The target is hypoxanthine phosphoribosyltransferase from Aureispira.

Target sequence: MITCKDKQFELFLTSEAIQTRLKEMCAQVNVDYAGKKPIFLGILNGVFRVASDVFKYVELDCEVSFVKLKSYVGTESSGALTTLLGLDVDLTDRHVILLEDIVDTGRTLHKFLPELDKMNPASVAILTLLNKPDAMQHEIPMQYIGFKVPNNFLIGYGLDYDGWGRQHNAIYTIVEG

Starting minibinder: MDEFRELQRLLREPGVDEERARELFRRVAEEALEMARRGELGLSEEEARAYAEKGLRAESPAELFVAFAQIYFAVLR

Predicted structure:
């Protein structure tokens, strides 16, 4: 039981379970991308824990970069996305693996994936630690899903409550009292 | 369903009793497979069977928890 701001939270996924599942997914990534020199693209902020830990288990010659889509002002504006997001690598003909901590509605990815496709990558895959299938509002194929979870409100391991709680090594669910 | 909650509680605790956890998992997995056959679980029978087999072969409490969580989160949905 932990407190975050005005709410109580109880353990949902242990640190050990998270690490075990990440290792399993990365073992499959190592097989699937052998010799392909993928670029991993982390979607900030919450992904920082997933991104840090997956490279304990990824055994590929690869690149790593990050984008922060919150600075994208939410317009369906034209394809100047690379400059606005601060992307500093050329994705042409690259095998891209997007890293996410959680995909709940799919709205962010729905808007971002067409812009990414305009950069002509060789392939795009999505690895997410968590997915809320009952919250999805868009059809987003995801190739690596850690856990399909209920619609609980979650914090820890990068997930936050109004910016707080990201620092925990485990994931916690709200206790409504 | 009491066995699902008991197993969840057990696997969250440090120093988990592994023999007890494996015993409970066998029962939970059997029930989950029956639920999947009846269409009462958000997993197909094939998915439920795969997770059940994974948990039965788990070599650590963390591996068991991963297999259990894949099933139990479907039950909670």

Every structure and outcome here is a computed view of the interface, and none is a lab measurement.

## Round 1: p.Arg12Asn, p.Ala62Val

In the binder's first helix, Arg12 lies against target Leu11 and hydrogen-bonds to its backbone. Ala62, in the fourth helix, touches target Glu16. According to the prediction, this variant binds far worse than the parent, the starting design. No reliable pose emerges. Asparagine may be too short to replace arginine, or valine may crowd Glu16.

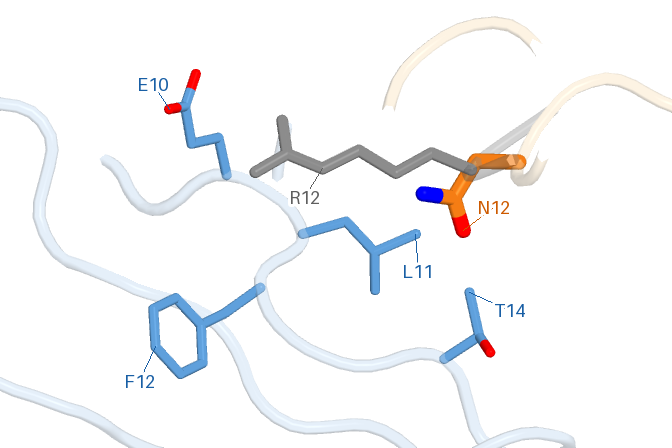
p.Arg12Asn overlaid on the parent's pose near target Leu11, with the old side chain gray, the new one orange and target residues blue. Each close-up shows one of several predicted models, with close polar atoms joined by dashes; the discussion ignores those that don't recur across predictions.

## Round 2: p.Glu63Leu, p.Ala69Glu

On the binder's fourth helix, Glu63 grazes target Thr20 and Ala69 rests against target Phe147. Think of this pair as a large downgrade to predicted binding. The binder cannot be placed with confidence. Pushing a charge against an aromatic ring is the likelier problem, though Leu63 could contribute.

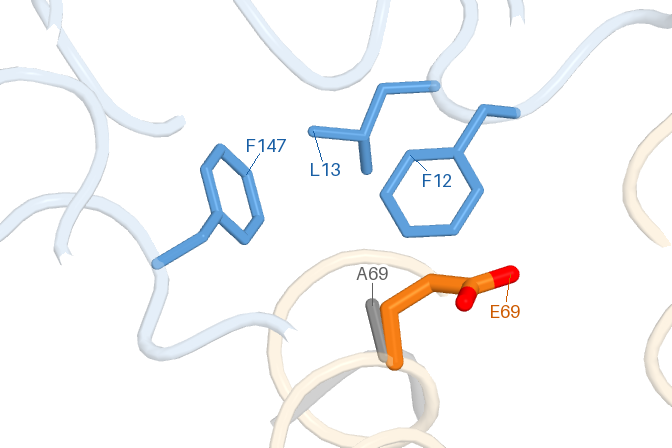
p.Ala69Glu beside target Phe12, Leu13 and Phe147.

## Round 3: p.Leu11Val, p.Leu76Phe

Binder Leu11 only brushes target Thr14, while binder Leu76 meets target Pro150. Predicted affinity after these substitutions: sharply reduced. Val11 still brushes Thr14, but Phe76 finds no steady partner, and binder Phe65 loses Thr14. The rigid ring may fit Pro150 less well than leucine does.

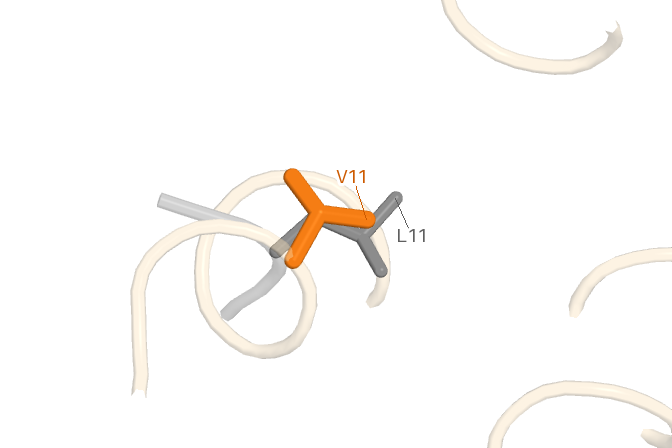
p.Leu11Val, with no target residue close enough to draw.

## Round 4: p.Arg12Glu, p.Glu63Asp

These replace binder Arg12, which bonds to the target's Leu11 backbone, and Glu63, at the fringe of target Thr20. As a result, expected affinity decreases steeply. The binding geometry becomes uncertain. I suspect the charge reversal, since target Glu10 lies near binder position 12, but the two effects cannot be separated.

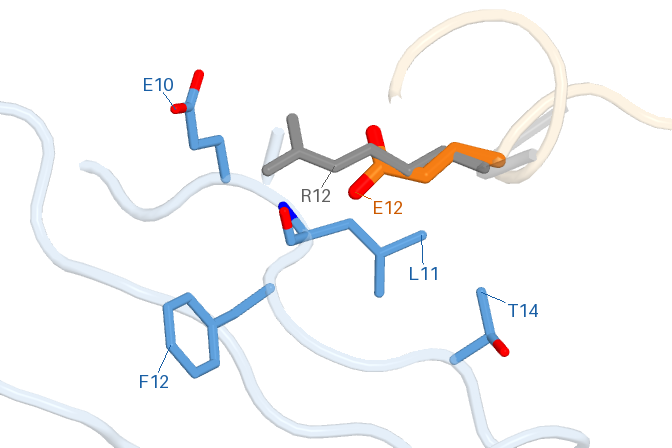
p.Arg12Glu overlaid on the parent's pose near target Glu10 and Leu11.

## Round 5: p.Glu63Arg, p.Arg77Ile

Binder Glu63 hardly reaches target Thr20, whereas the terminal Arg77 lies along target Pro133, Val149 and Pro150 and forms a salt bridge with Asp134. After the pair, the binder is predicted to hold on far more loosely than the parent. There is no dependable pose. Isoleucine lacks arginine's reach and charge, which plausibly weakens this end of the interface.

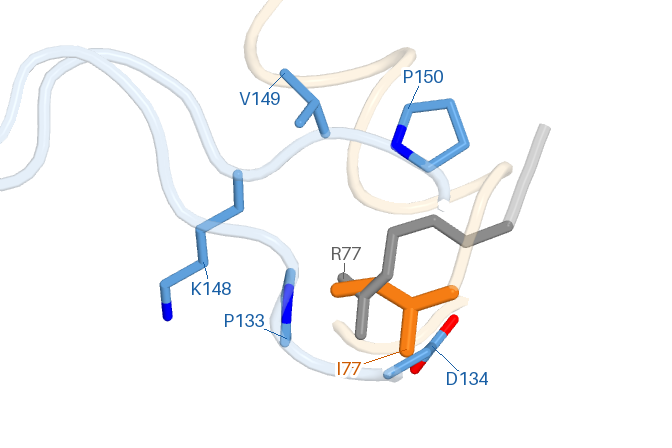
p.Arg77Ile overlaid on the parent's pose near target Pro133, Asp134 and Pro150.

## Round 6: p.Lys54Glu, p.Phe73Leu

Lys54, in the binder's third helix, pairs with target Glu24 but also sits near the positive Arg21. Binder Phe73 nestles among target Phe12, Leu13, Phe147, Val149 and Pro150. With both replaced, the modelled binder holds the target much less firmly. It settles into no clear position. Glu54 could repel Glu24, and leucine probably underfills the hydrophobic patch.

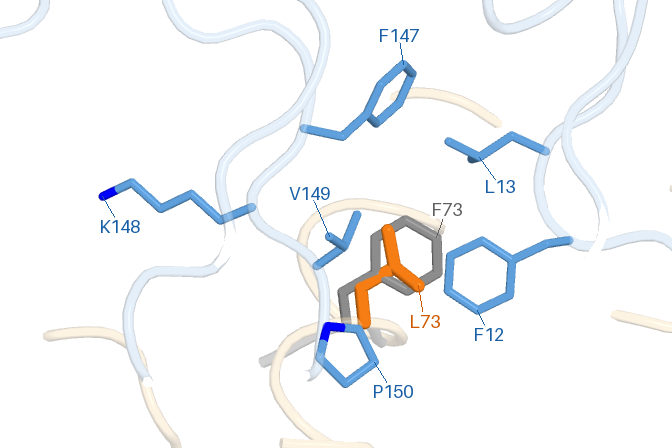
p.Phe73Leu among target Phe12, Leu13, Phe147 and Pro150.

## Round 7: p.Glu63Arg, p.Phe65Leu

Binder Glu63 skims target Thr20, and Phe65 covers target Leu13, Thr14 and Ala17. According to the prediction, the variant binds far worse than the parent. Its placement is unresolved. Losing the broad ring at position 65 seems more consequential than changing a marginal contact.

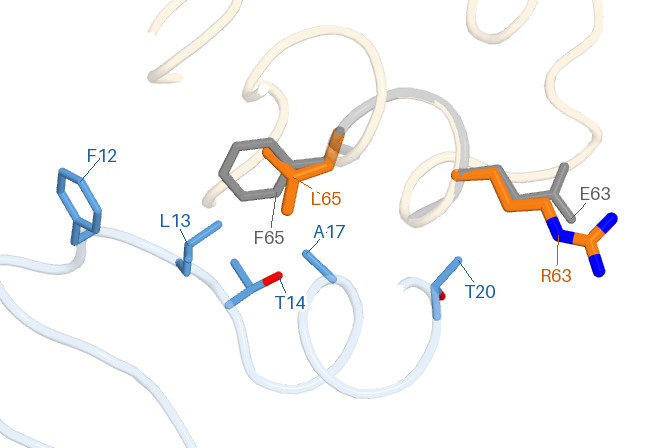
p.Phe65Leu and p.Glu63Arg overlaid on the parent's pose near target Leu13, Ala17 and Thr20.

## Round 8: p.Gln8His, p.Phe73Tyr

Gln8, in the binder's first helix, has no steady target contact, while Phe73 fills the patch between target Phe12 and Pro150. Think of this pair as an upgrade to predicted binding, and as the new parent.

His8 and Tyr73 both hydrogen-bond to the backbone of target Phe12. Tyr73 keeps Phe12, Leu13, Val149 and Pro150, although both it and binder Gln70 lose Phe147. Satisfying backbone groups along a target strand probably explains the gain, but neither substitution can take sole credit.

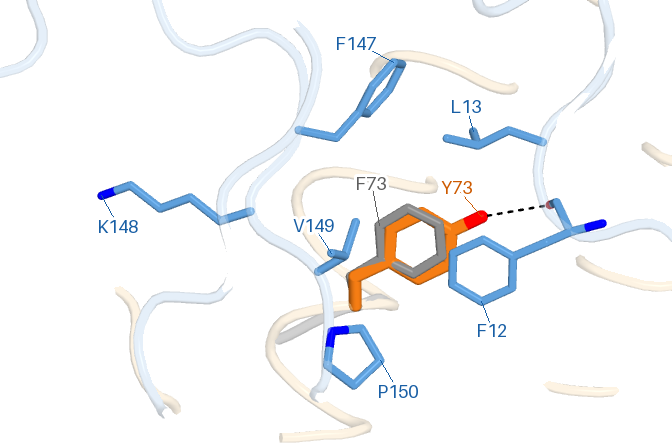
p.Phe73Tyr beside target Phe12, Leu13 and Pro150.

## Round 9: p.Val66Glu, p.Tyr73Leu

Binder Val66 sits among target Ala17, Thr20, Arg21 and Phe147, and Tyr73 bonds to target Phe12 within the hydrophobic patch. Computed affinity after the substitutions: greatly reduced. No trustworthy complex forms. Even with Arg21 nearby, burying a carboxylate is probably costly, and leucine gives up both ring and hydroxyl.

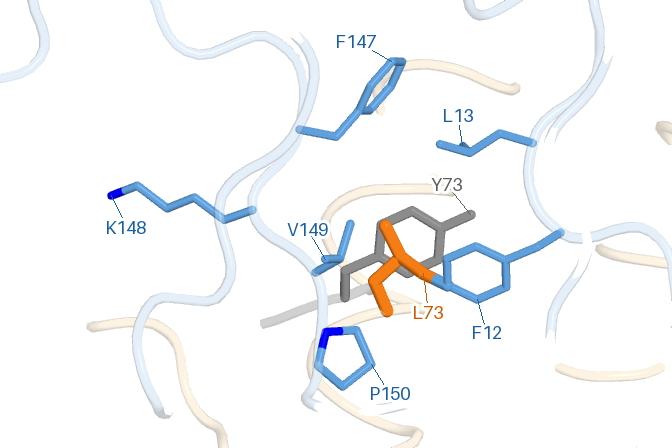
p.Tyr73Leu near target Phe12, Phe147 and Pro150.

## Round 10: p.Lys54Arg, p.Tyr73Leu

Binder Lys54 supplies the salt bridge to target Glu24, and Tyr73 a hydrogen bond to target Phe12. As a result of replacing them, predicted affinity decreases.

Arg54 keeps the salt bridge. Leu73 touches target Phe12, Phe147 and Pro150 but loses the hydrogen bond, Leu13 and Val149, while binder Leu76 picks up Phe12. The smaller side chain probably fills the patch poorly. Still, a pose survives, suggesting that Glu54 and Glu66 added to the trouble in rounds 6 and 9.

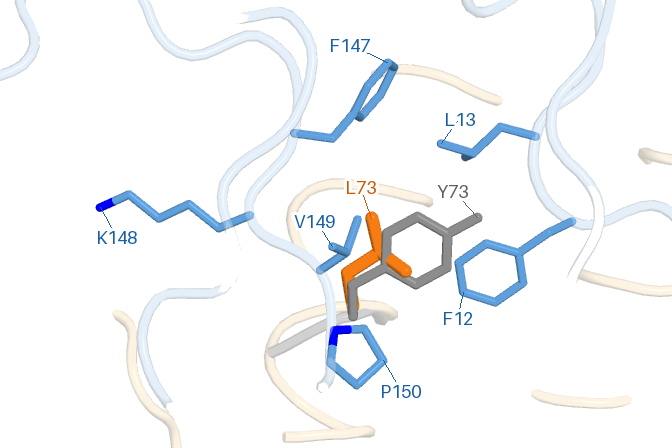
p.Tyr73Leu among target Phe12, Leu13, Phe147 and Val149.

## Round 11: p.His8Val, p.Val66Tyr

Binder His8 bonds to the target's Phe12 backbone, and Val66 lies between target Ala17, Thr20, Arg21 and Phe147. After these substitutions, the binder is expected to hold on far more loosely than the parent. Its orientation is left undetermined. Valine's side chain cannot hydrogen-bond, and tyrosine may be too large for position 66.

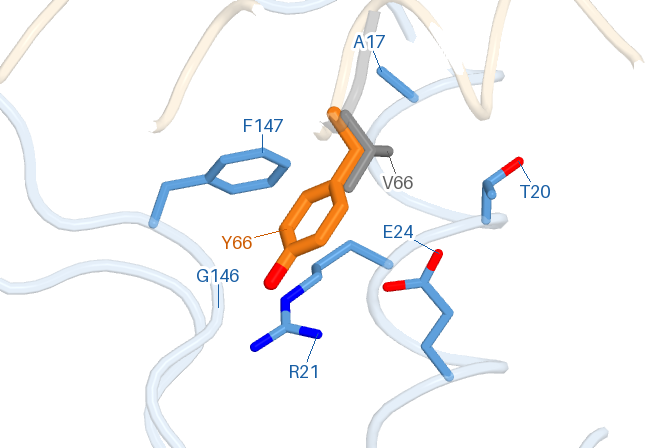
p.Val66Tyr overlaid on the parent's pose near target Ala17, Arg21 and Phe147.

## Round 12: p.Phe65Leu, p.Val66Trp

These binder neighbors share target Ala17, with Phe65 also reaching Leu13 and Thr14, and Val66 reaching Thr20, Arg21 and Phe147. With the pair changed, the modelled grip is much less firm. No convincing pose appears. Shrinking one side chain while enlarging the next probably spoils the helix's fit.

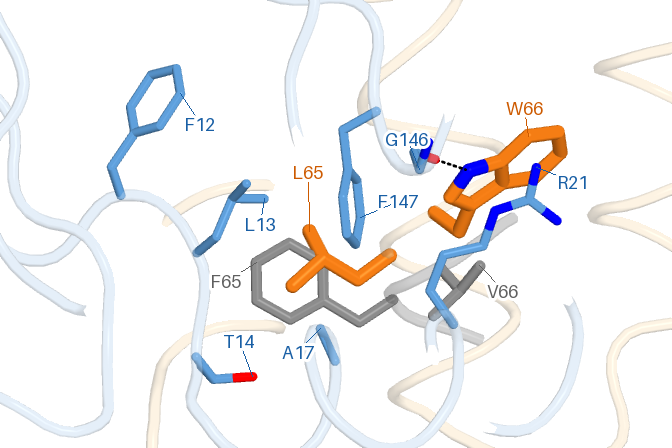
p.Val66Trp and p.Phe65Leu near target Leu13, Ala17, Arg21 and Phe147.

## Round 13: p.Leu10Ile, p.Tyr51Trp

Neither Leu10, in the binder's first helix, nor Tyr51, in its third, steadily touches the target. According to the prediction, this variant binds better than the parent, and it takes over that role. Ile10 still makes no contact, but Trp51 lies against target Arg21. A broad indole suits arginine's flat, charged end, making Trp51 the likelier contributor, though it is never tested alone.

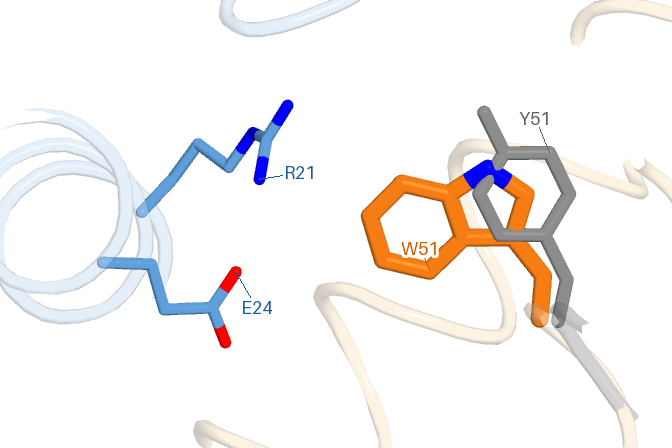
p.Tyr51Trp beside target Arg21 and Glu24.

## Round 14: p.Ala62Glu, p.Glu63Arg

Binder Ala62 touches target Glu16, and Glu63 just reaches target Thr20. Think of these as a downgrade to expected binding. Both new residues keep those contacts, but binder Lys54 loses its salt bridge to target Glu24. Placing Glu62 against another acid may also hurt. Because Arg63 permits a pose here, its partners look more responsible in rounds 5 and 7.

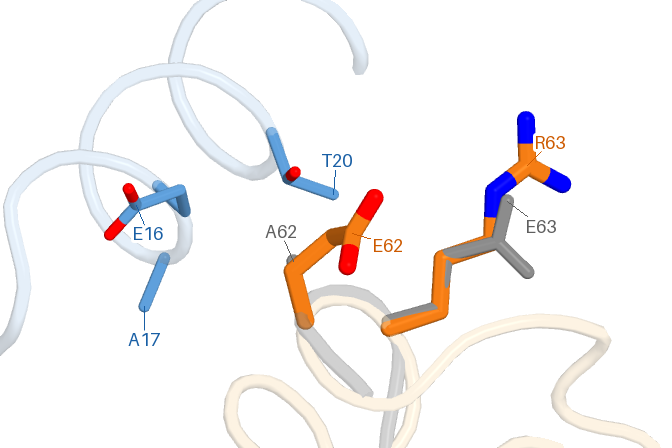
p.Ala62Glu and p.Glu63Arg near target Glu16, Ala17 and Thr20.

## Round 15: p.Arg12Gln, p.Phe65Tyr

In this parent, binder Arg12 bonds to the target's Leu11 backbone, touches Leu11 and Phe12, and forms a salt bridge with Glu10. Binder Phe65 covers target Leu13, Thr14 and Ala17. Predicted affinity after the pair: reduced.

Gln12 keeps Leu11 and gains Thr14, but loses Glu10 and Phe12. Tyr65 gives up Leu13 and bonds to the Phe12 backbone, while binder His8 loses its own bond there, perhaps through competition. Binder Leu76 also leaves target Pro150. A new salt bridge from binder Glu47 to target Lys148 apparently cannot compensate.

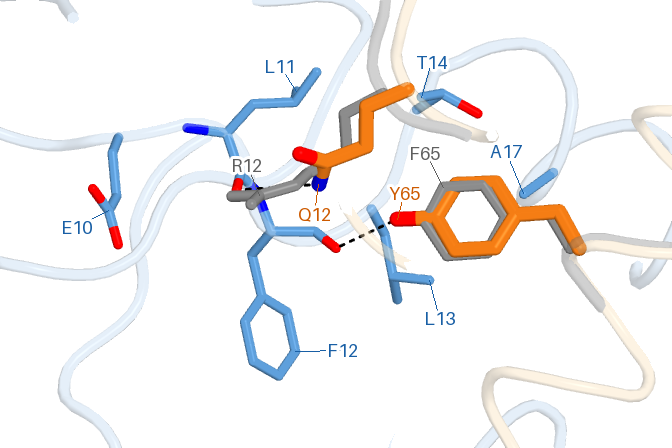
p.Phe65Tyr and p.Arg12Gln along target Glu10 to Thr14.

## Round 16: p.Gln70Trp, p.Tyr73Phe

Binder Gln70 hydrogen-bonds to the backbone of target Gly146 and, in this parent, touches Phe147. Tyr73 bonds to target Phe12 within the hydrophobic patch. As a result of these substitutions, computed affinity increases, and the variant becomes the parent.

Trp70 keeps the Gly146 bond and spreads across the target loop from Ile145 to Lys148. Phe73 loses the hydrogen bond but retains Phe12, Leu13, Val149 and Pro150. The indole's wider coverage probably drives the gain, and the hydroxyl at position 73 appears dispensable here.

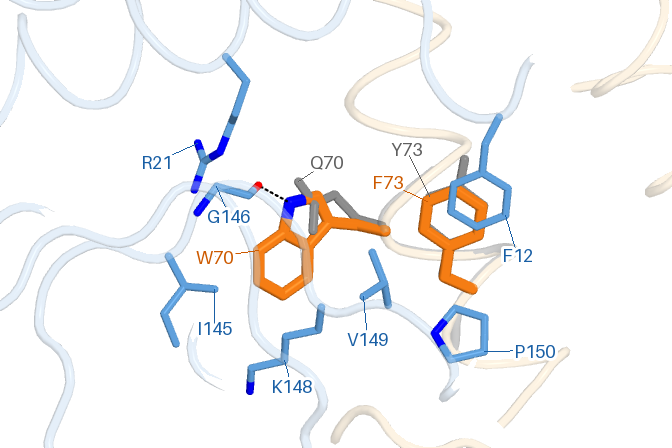
p.Tyr73Phe and p.Gln70Trp near target Phe12, Gly146, Lys148 and Pro150.

## Round 17: p.Arg12Glu, p.Phe65Leu

Binder Arg12 engages target Leu11, and Phe65 spans target Leu13, Thr14 and Ala17. After the substitutions, the binder is predicted to hold on far more loosely than the parent. Again it has no well-defined position. An acid near target Glu10 and the loss of an aromatic ring could both contribute.

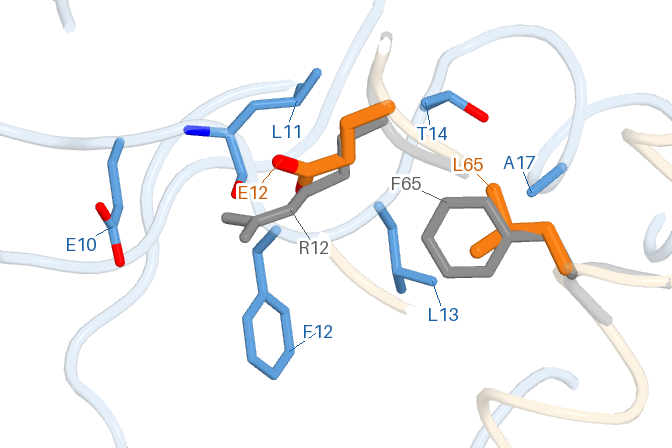
p.Arg12Glu and p.Phe65Leu overlaid on the parent's pose near target Glu10, Leu11, Leu13 and Ala17.

## Round 18: p.His8Glu, p.Trp70Asp

Binder His8 touches target Phe12 and bonds to its backbone, while Trp70 covers target Ile145 to Lys148 and bonds to Gly146. With both replaced, the modelled binder holds the target much less firmly. The prediction offers no credible pose. Carboxylates cannot donate hydrogen bonds as these rings can, and aspartate would leave much of the loop uncovered.

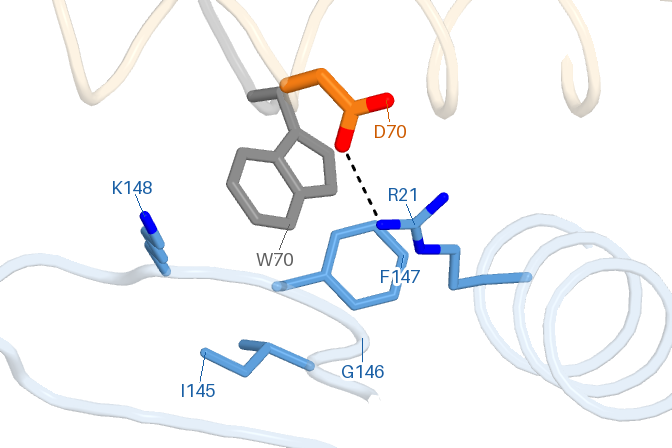
p.Trp70Asp near target Ile145, Gly146, Phe147 and Lys148.

## What the target wants

The best design comes from round 16 and is predicted to bind far better than the start, with a confidently modelled interface. It carries p.Gln8His, p.Leu10Ile, p.Tyr51Trp and p.Gln70Trp, with position 73 back to phenylalanine.

Final sequence: MDEFRELHRILREPGVDEERARELFRRVAEEALEMARRGELGLSEEEARAWAEKGLRAESPAELFVAFAWIYFAVLR

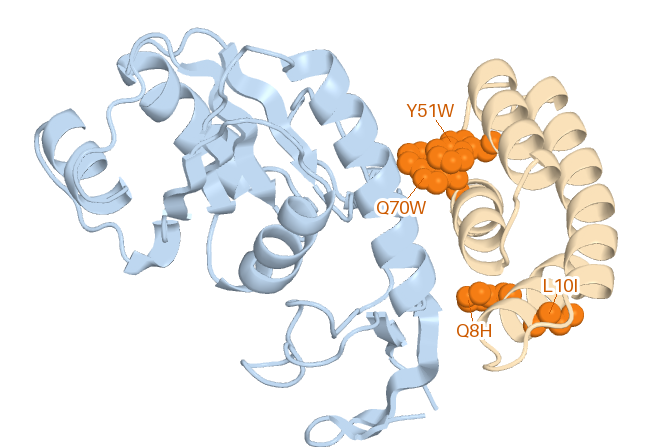
The final complex, with the target pale blue, the binder pale orange and side chains that differ from the start as orange spheres.

Since substitutions always come in pairs, preferences at single positions are inferences. The predictions favor a fourth helix with aromatics at binder positions 65, 70 and 73: phenylalanine over target Leu13 and Ala17, tryptophan along the Ile145 to Lys148 loop, and phenylalanine or tyrosine between Phe12 and Pro150. Among these rings they favor small, nonpolar Ala62, Val66 and Ala69, with Leu76 and Arg77 finishing the contact at target Pro150.

Around that core, they favor binder His8 and Arg12 hydrogen-bonding to the backbone of target Phe12 and Leu11, Trp51 against target Arg21, and a positive residue at position 54 facing target Glu24. They disfavor leucine in place of the rings at 65 or 73, bulky aromatics at 66, and acids at binder positions 8, 12, 54, 62, 66, 69 or 70.